# Mutational analysis of a minibinder against ribosomal RNA large subunit methyltransferase H

The target is ribosomal RNA large subunit methyltransferase H from Maridesulfovibrio salexigens. Its binding site spans helices and loops, combining nonpolar surface with polar and charged side chains.

Target sequence: MSKLQFVWVGKLKEPFFRDACAHYTKKLGRFHKLDETILKDAPGKLPPMDKVQHEGKAIMARIKPSDMLICLDEKGKEMTSVELSKHLQRWTEDPNLTPTFVIGGPFGLADEVKNAARVKLSLSKMTLPHELARTMLLEQLYRAASILRGSPYHHV

Starting sequence of the 79-residue minibinder: MFFPSSSSSEAREEARRFMRFSRKLFEPRGEEELSEEEFRLFLRYLKKALASGFGGFSPELEAIFRKRYEELREEFRRR

In silico complex, binder last:
């Protein structure tokens, strides 16, 4: 099974999002080996922009040359589930690269991370709460993986 | 939370309602009533947000959100 990596900023705080993300992580794990890294939140006293910069440095410190960095960005590329499935297949073709998904904390991603990303992916035209965005990413990747396997999930 | 200056007032109002209900749903204080109308608008907004970028909103994911809404509404009603 090809590997997918996730670098998350902060633990999921709400039990609802922990359960929802666990549900789709389990389903996606049937098709891919999953590796999740949870980075600590920036210190709570920092101003929002300093939190973003602190988080960005922590993200970049975890990124290896073999990591194919894919970040979520509202201004990123929108695509259909079929298009995402074809990209997922292409992204996993090279055994020397590992697709590595990153979502920012509540205040977004540092420019350093966005500029380093090989792909900027958009889930939505509008801002989503970051724990919801995490849930939606996992669901959409499961949907894309299901399309590649011919599974019935997508058609509903 | 920032609104683009070029956004229509209708689009900004819709985004505000979505974010307000999202906070009620995911960061509840136990003192605010959750209305079925607000939940329907939340789902409609979320479905619209995904329609241009990704194929369809999963019935499975909708059921997960509905269960959360029903649990919170039950907790409020018991007060």

Initially, binder helix 1 lies against target F16, F17, P129 and L132, helix 2 against target M126 and M136, and helix 3 against a surface including target F16, H23, Y24 and K27. All structures and binding outcomes here are computed, and none is measured. Each variant is made from, and compared with, the best design so far, called the parent sequence.

## 1. F3Y+I64F

Binder F3, in a loop, has no persistent target contact, while I64 in helix 3 rests on target F16 and H23. For F3Y+I64F, the model expects binding to rise sharply. Y3 still lacks a persistent contact, F64 additionally reaches target D19 and A20, and the binder shifts, drawing its F54 away from target L123 and Q140. Better packing at position 64 is a plausible cause, although neither mutation is isolated. Both are carried forward.

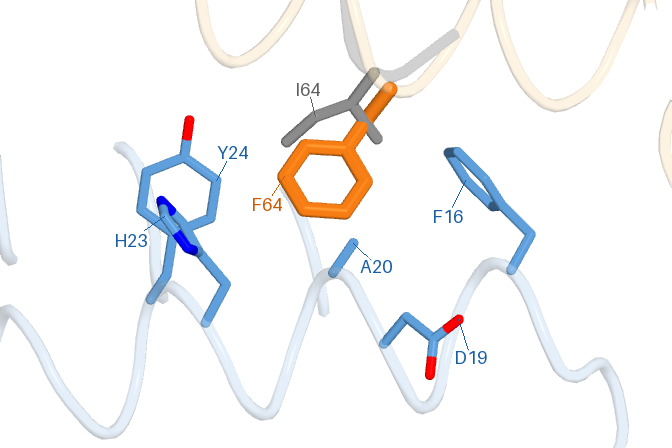
I64F beside target F16, D19, A20, H23 and Y24, with the old side chain gray, the new one orange and target residues blue. These views use one predicted model apiece and draw its polar contacts as dashes; the description keeps to bonds found in a majority of the models.

## 2. F54A+R68Q

Binder loop residue F54 now only grazes target S81, and R68 in helix 3 lies against target F16. This pair is predicted to worsen binding greatly and is discarded. No reliable placement of the binder emerges. Either large side chain may matter, though the sparse contacts of F54 offer little explanation.

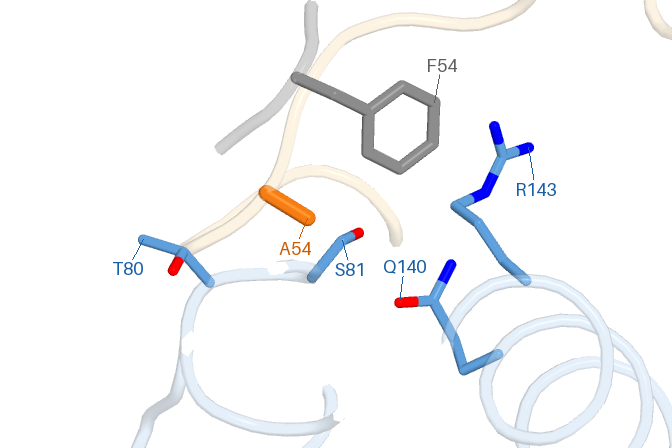
F54A, superimposed on the parent pose, with target T80, S81, Q140 and R143.

## 3. L50T

L50 in binder helix 2 contacts target M136. The predicted verdict on L50T is improved binding. T50 lies against target S124, while binder L46 meets target M136, binder F54 regains target L123, and binder S52 hydrogen-bonds to target E78. Binder L61 and F64 lose target M136 and A20, respectively. The smaller side chain may let helix 2 and the following loop settle more favorably. This variant becomes the parent sequence.

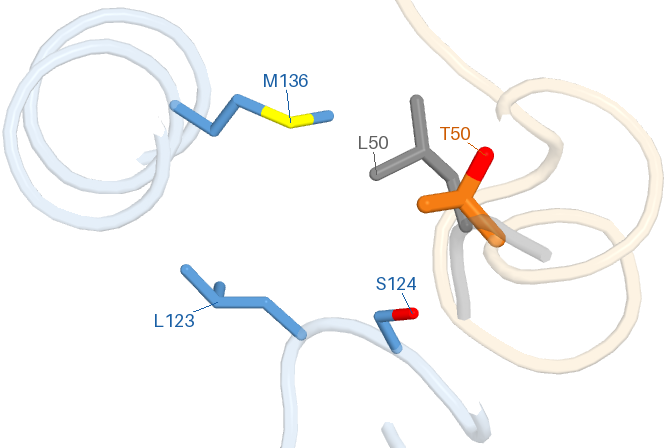
L50T with target L123, S124 and M136.

## 4. K47R+G53A

K47 in binder helix 2 makes no lasting target contact, and loop residue G53 brushes target E78, M79 and T80. For K47R+G53A, the model expects binding to hold. R47 remains unengaged, and A53 meets target L123, apparently adding little. Neither mutation is kept.

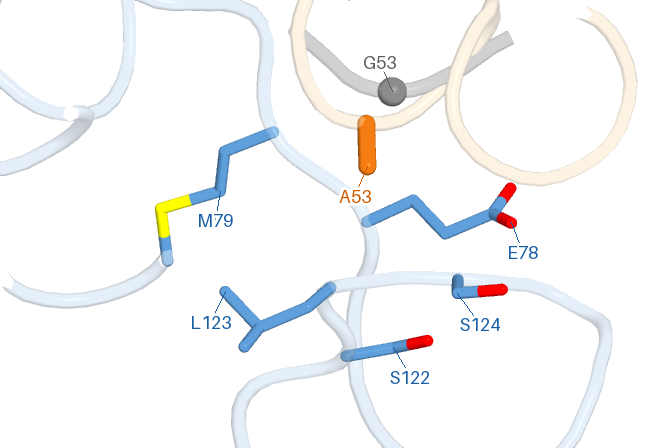
G53A with target E78, M79, S122, L123 and S124.

## 5. E27N+S52P

In the binder's loops, E27 presses against target E14 despite their like charges, and S52 hydrogen-bonds to target E78. Together, these mutations worsen modelled binding considerably and are dropped. N27 scarcely reaches target E14, and P52 has no stable contact. Binder A15 and F18 lose packing on the target loop around M126, which binder Y45 and K48 now engage. Proline's restricted backbone may drive this rearrangement, but E27N could contribute.

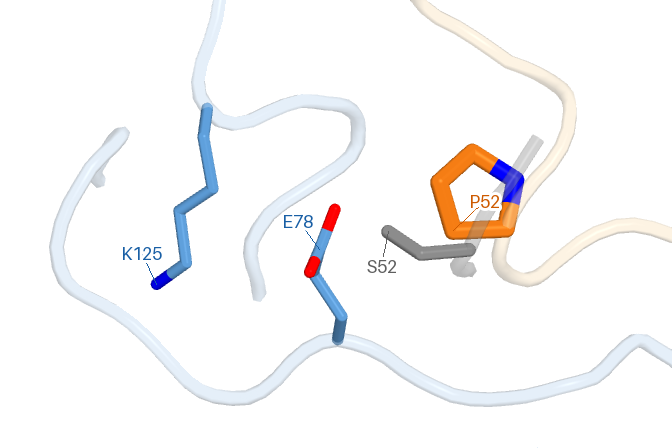
S52P with target E78 and K125.

## 6. E60F

E60 in binder helix 3 hydrogen-bonds to target H23 and Y24, packs against both and target Y153, and forms a salt bridge with target K27. The computed verdict on E60F is much worse binding, and the parent sequence stands. The model cannot place the variant confidently, probably because phenylalanine offers neither the charge nor the hydrogen-bond acceptors that suit this polar patch.

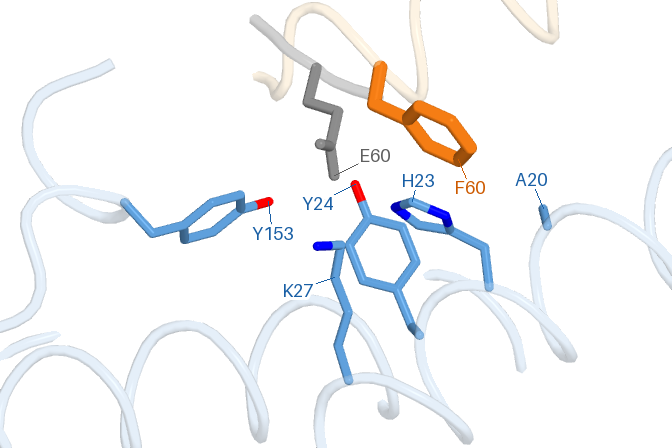
E60F with target A20, H23, Y24, K27 and Y153.

## 7. F18H+A49E

F18 in binder helix 1 covers target M126 and L128. A49 in helix 2 also touches target M126 and shares a backbone hydrogen bond with target K125. For F18H+A49E, the model expects binding to fall steeply, and it finds no dependable pose. Both mutations put polar groups against nonpolar surface, and glutamate may also crowd the closely apposed backbones. Neither is retained.

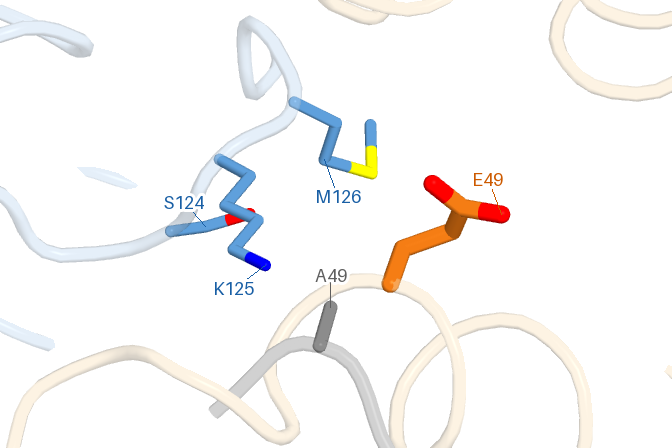
A49E with target S124, K125 and M126.

## 8. S52E+F57P

In the binder loop after helix 2, S52 hydrogen-bonds to target E78 and F57 rests on target M136. This combination is predicted to improve binding. E52 packs against target K125 and forms a salt bridge with it, despite the nearby negative charge of target E78. P57 only skims target M136 and R143. Binder F18 gains target L132, binder L61 gains target Y24, and the backbone of binder G56 hydrogen-bonds to target R143. Charge pairing or a stiffer loop could be responsible, and both mutations enter the parent sequence.

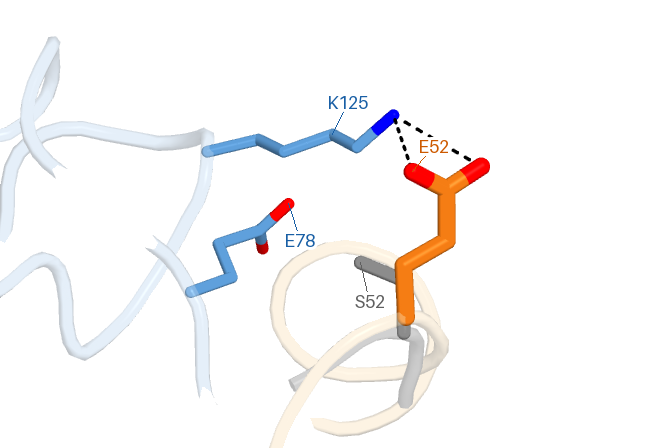
S52E with target E78 and K125.

## 9. E27Y+E52A

Binder E27 still abuts target E14, while binder E52 pairs with target K125. The predicted verdict on E27Y+E52A is steady binding, and the pair is not adopted. Y27 contacts target E14 and F17 and hydrogen-bonds to target E131, whereas A52 gives up the salt bridge. Binder M19 gains target T127, and binder F18 loses target L132. Gains may offset losses, or neither glutamate may contribute much.

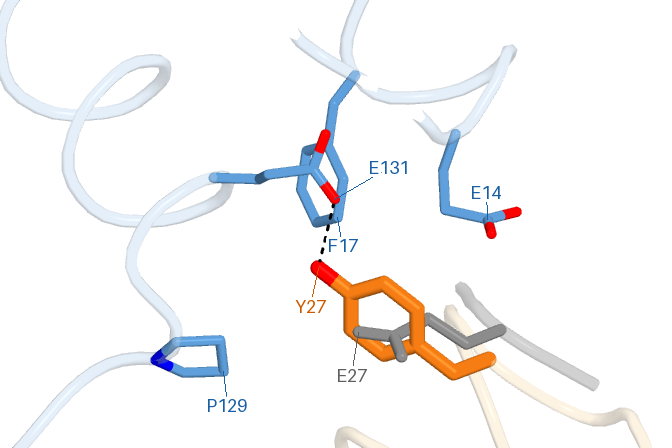
E27Y with target E14, F17, P129 and E131.

## 10. M19N+E60N

M19 in binder helix 1 sits on target P129, and binder E60 engages target H23, Y24, K27 and Y153. For M19N+E60N, the model expects binding to fall sharply, so the parent sequence is retained. The binder's position becomes uncertain. Asparagine is shorter than glutamate and uncharged, so it probably cannot sustain the network at position 60, although lost nonpolar packing at position 19 may also count.

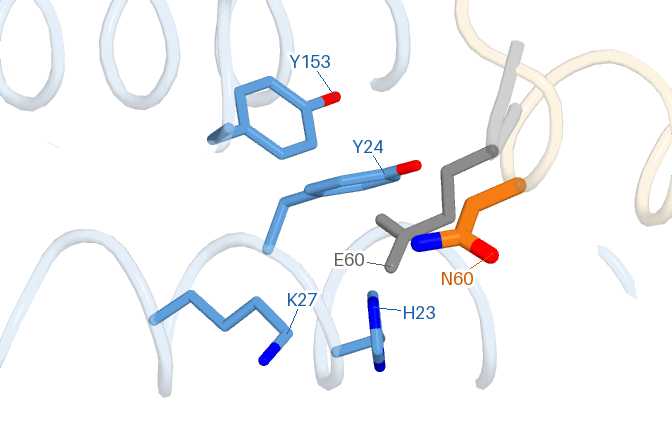
E60N with target H23, Y24, K27 and Y153.

## 11. F64Y

Binder F64 now lies against target F16, H23 and Y24. F64Y leaves predicted binding about the same and is not kept. Tyrosine preserves these contacts and adds a hydrogen bond to target H23, which may merely repay the cost of removing water from the hydroxyl.

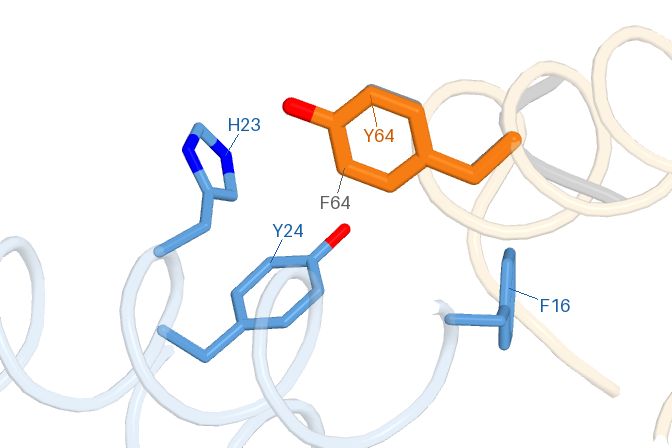
F64Y with target F16, H23 and Y24.

## 12. M19L

Binder M19 contacts the ring of target P129. The modelled verdict on M19L is essentially unchanged binding. Leucine makes the same contact, suggesting that either nonpolar side chain suffices. The parent sequence keeps methionine.

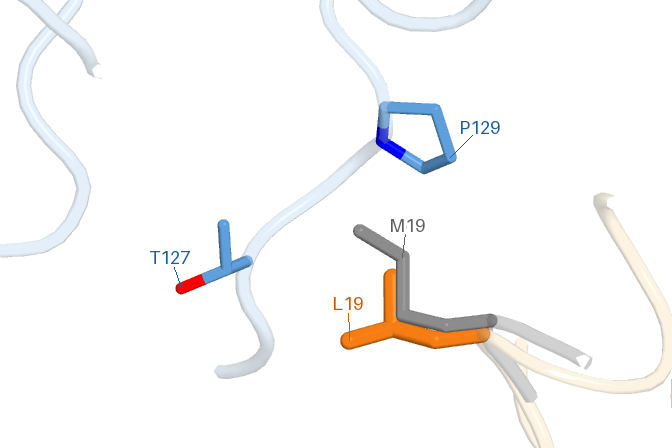
M19L with target T127 and P129.

## 13. L61E

L61 in binder helix 3 packs against target Y24 and E139, and its backbone hydrogen-bonds to that tyrosine. For L61E, the model expects a large fall in binding, and the mutation is rejected. No well-defined complex results. A carboxylate here would probably be partly buried and repelled by target E139.

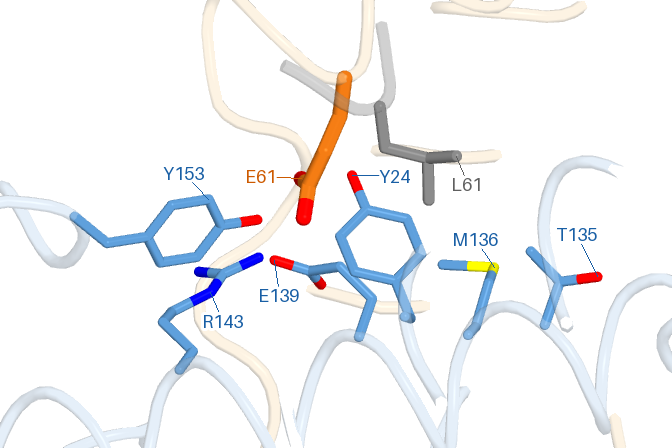
L61E, superimposed on the parent pose, with target Y24, T135, M136, E139, R143 and Y153.

## 14. F64L

The ring of binder F64 spans target F16, H23 and Y24. Replacing it with leucine leaves computed binding roughly level. L64 retains only target F16, which suggests that nonpolar contact there matters more than aromaticity in this parent sequence. The contacts do not explain why the earlier isoleucine design fares so much worse. F64 stays.

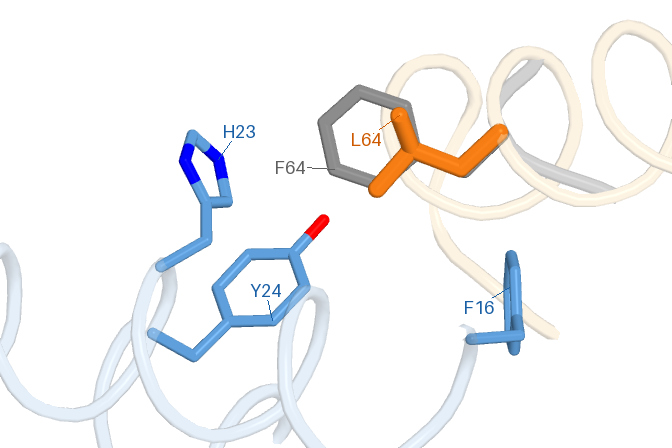
F64L with target F16, H23 and Y24.

## 15. F26Y

F26 in binder helix 1 nestles against target F16 and F17. The predicted verdict on F26Y is much weaker binding, and it is not carried forward. Y26 keeps target F17 but exchanges target F16 for E14. Binder F64 moves from target Y24 to A20, and binder F54 loses its backbone hydrogen bond with target M79. The hydroxyl may fit poorly in the aromatic cluster, displacing the ring and disturbing distant contacts.

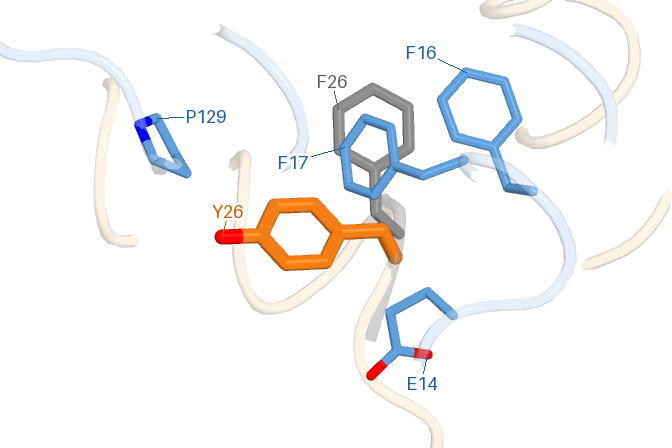
F26Y with target E14, F16, F17 and P129.

## 16. F18Q+F54H

Binder F18 covers target M126, L128 and L132. Binder F54 lies against target L123, M136 and Q140, with backbone hydrogen bonds to target M79 and R143. For F18Q+F54H, the model expects binding to fall greatly, and the pair is discarded. No trustworthy pose remains. Both replacements probably weaken hydrophobic packing, but their effects cannot be separated.

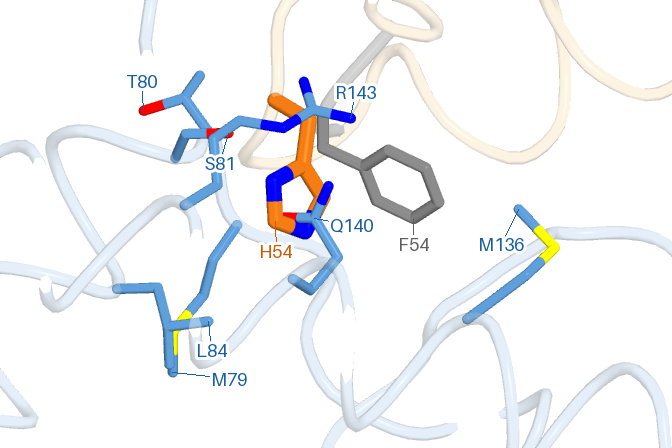
F54H, superimposed on the parent pose, with target M79, T80, S81, L84, M136, Q140 and R143.

## The resulting design and the target's preferences

The best design is F3Y+L50T+S52E+F57P+I64F. It is predicted to bind far better than the starting sequence, with a confidently modelled interface.

Final sequence: MFYPSSSSSEAREEARRFMRFSRKLFEPRGEEELSEEEFRLFLRYLKKATAEGFGGPSPELEAFFRKRYEELREEFRRR

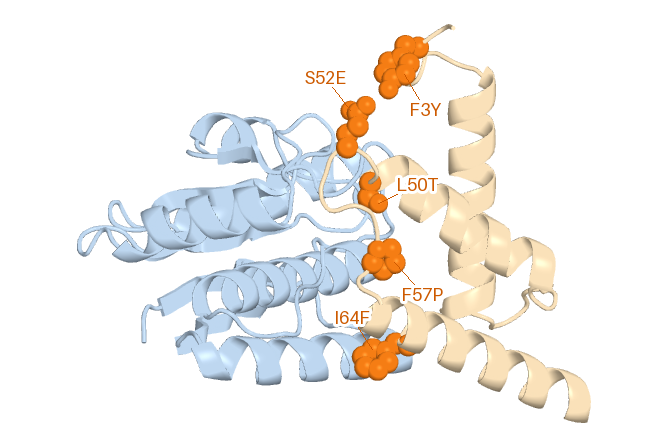
The final complex, with the target pale blue, the binder pale orange and side chains that differ from the start as orange spheres.

The predictions favor nonpolar packing across most of the site: binder F18 on target M126, L128 and L132, binder F26 on target F16 and F17, binder F54 on target L123 and M136, and binder L61 on target Y24. The evidence for F18 and F54 comes only from paired mutations. The clearest polar preference is glutamate at binder position 60, facing target H23, Y24 and K27.

Along the target loop around K125, the predictions favor small binder residues, A49 and T50, followed by E52 and P57 in combination. Of these, only T50 is tested alone. Binder position 19 accepts methionine or leucine, and position 64 accepts phenylalanine, tyrosine or leucine. Extra contacts do not by themselves improve predicted binding.

The binder changes that the predictions most directly disfavor are loss of the carboxylate at 60, a negative charge at 61 and a ring hydroxyl at 26. Paired mutations also suggest avoiding polar residues at 18, glutamate at 49, proline at 52, and small or polar residues at 54.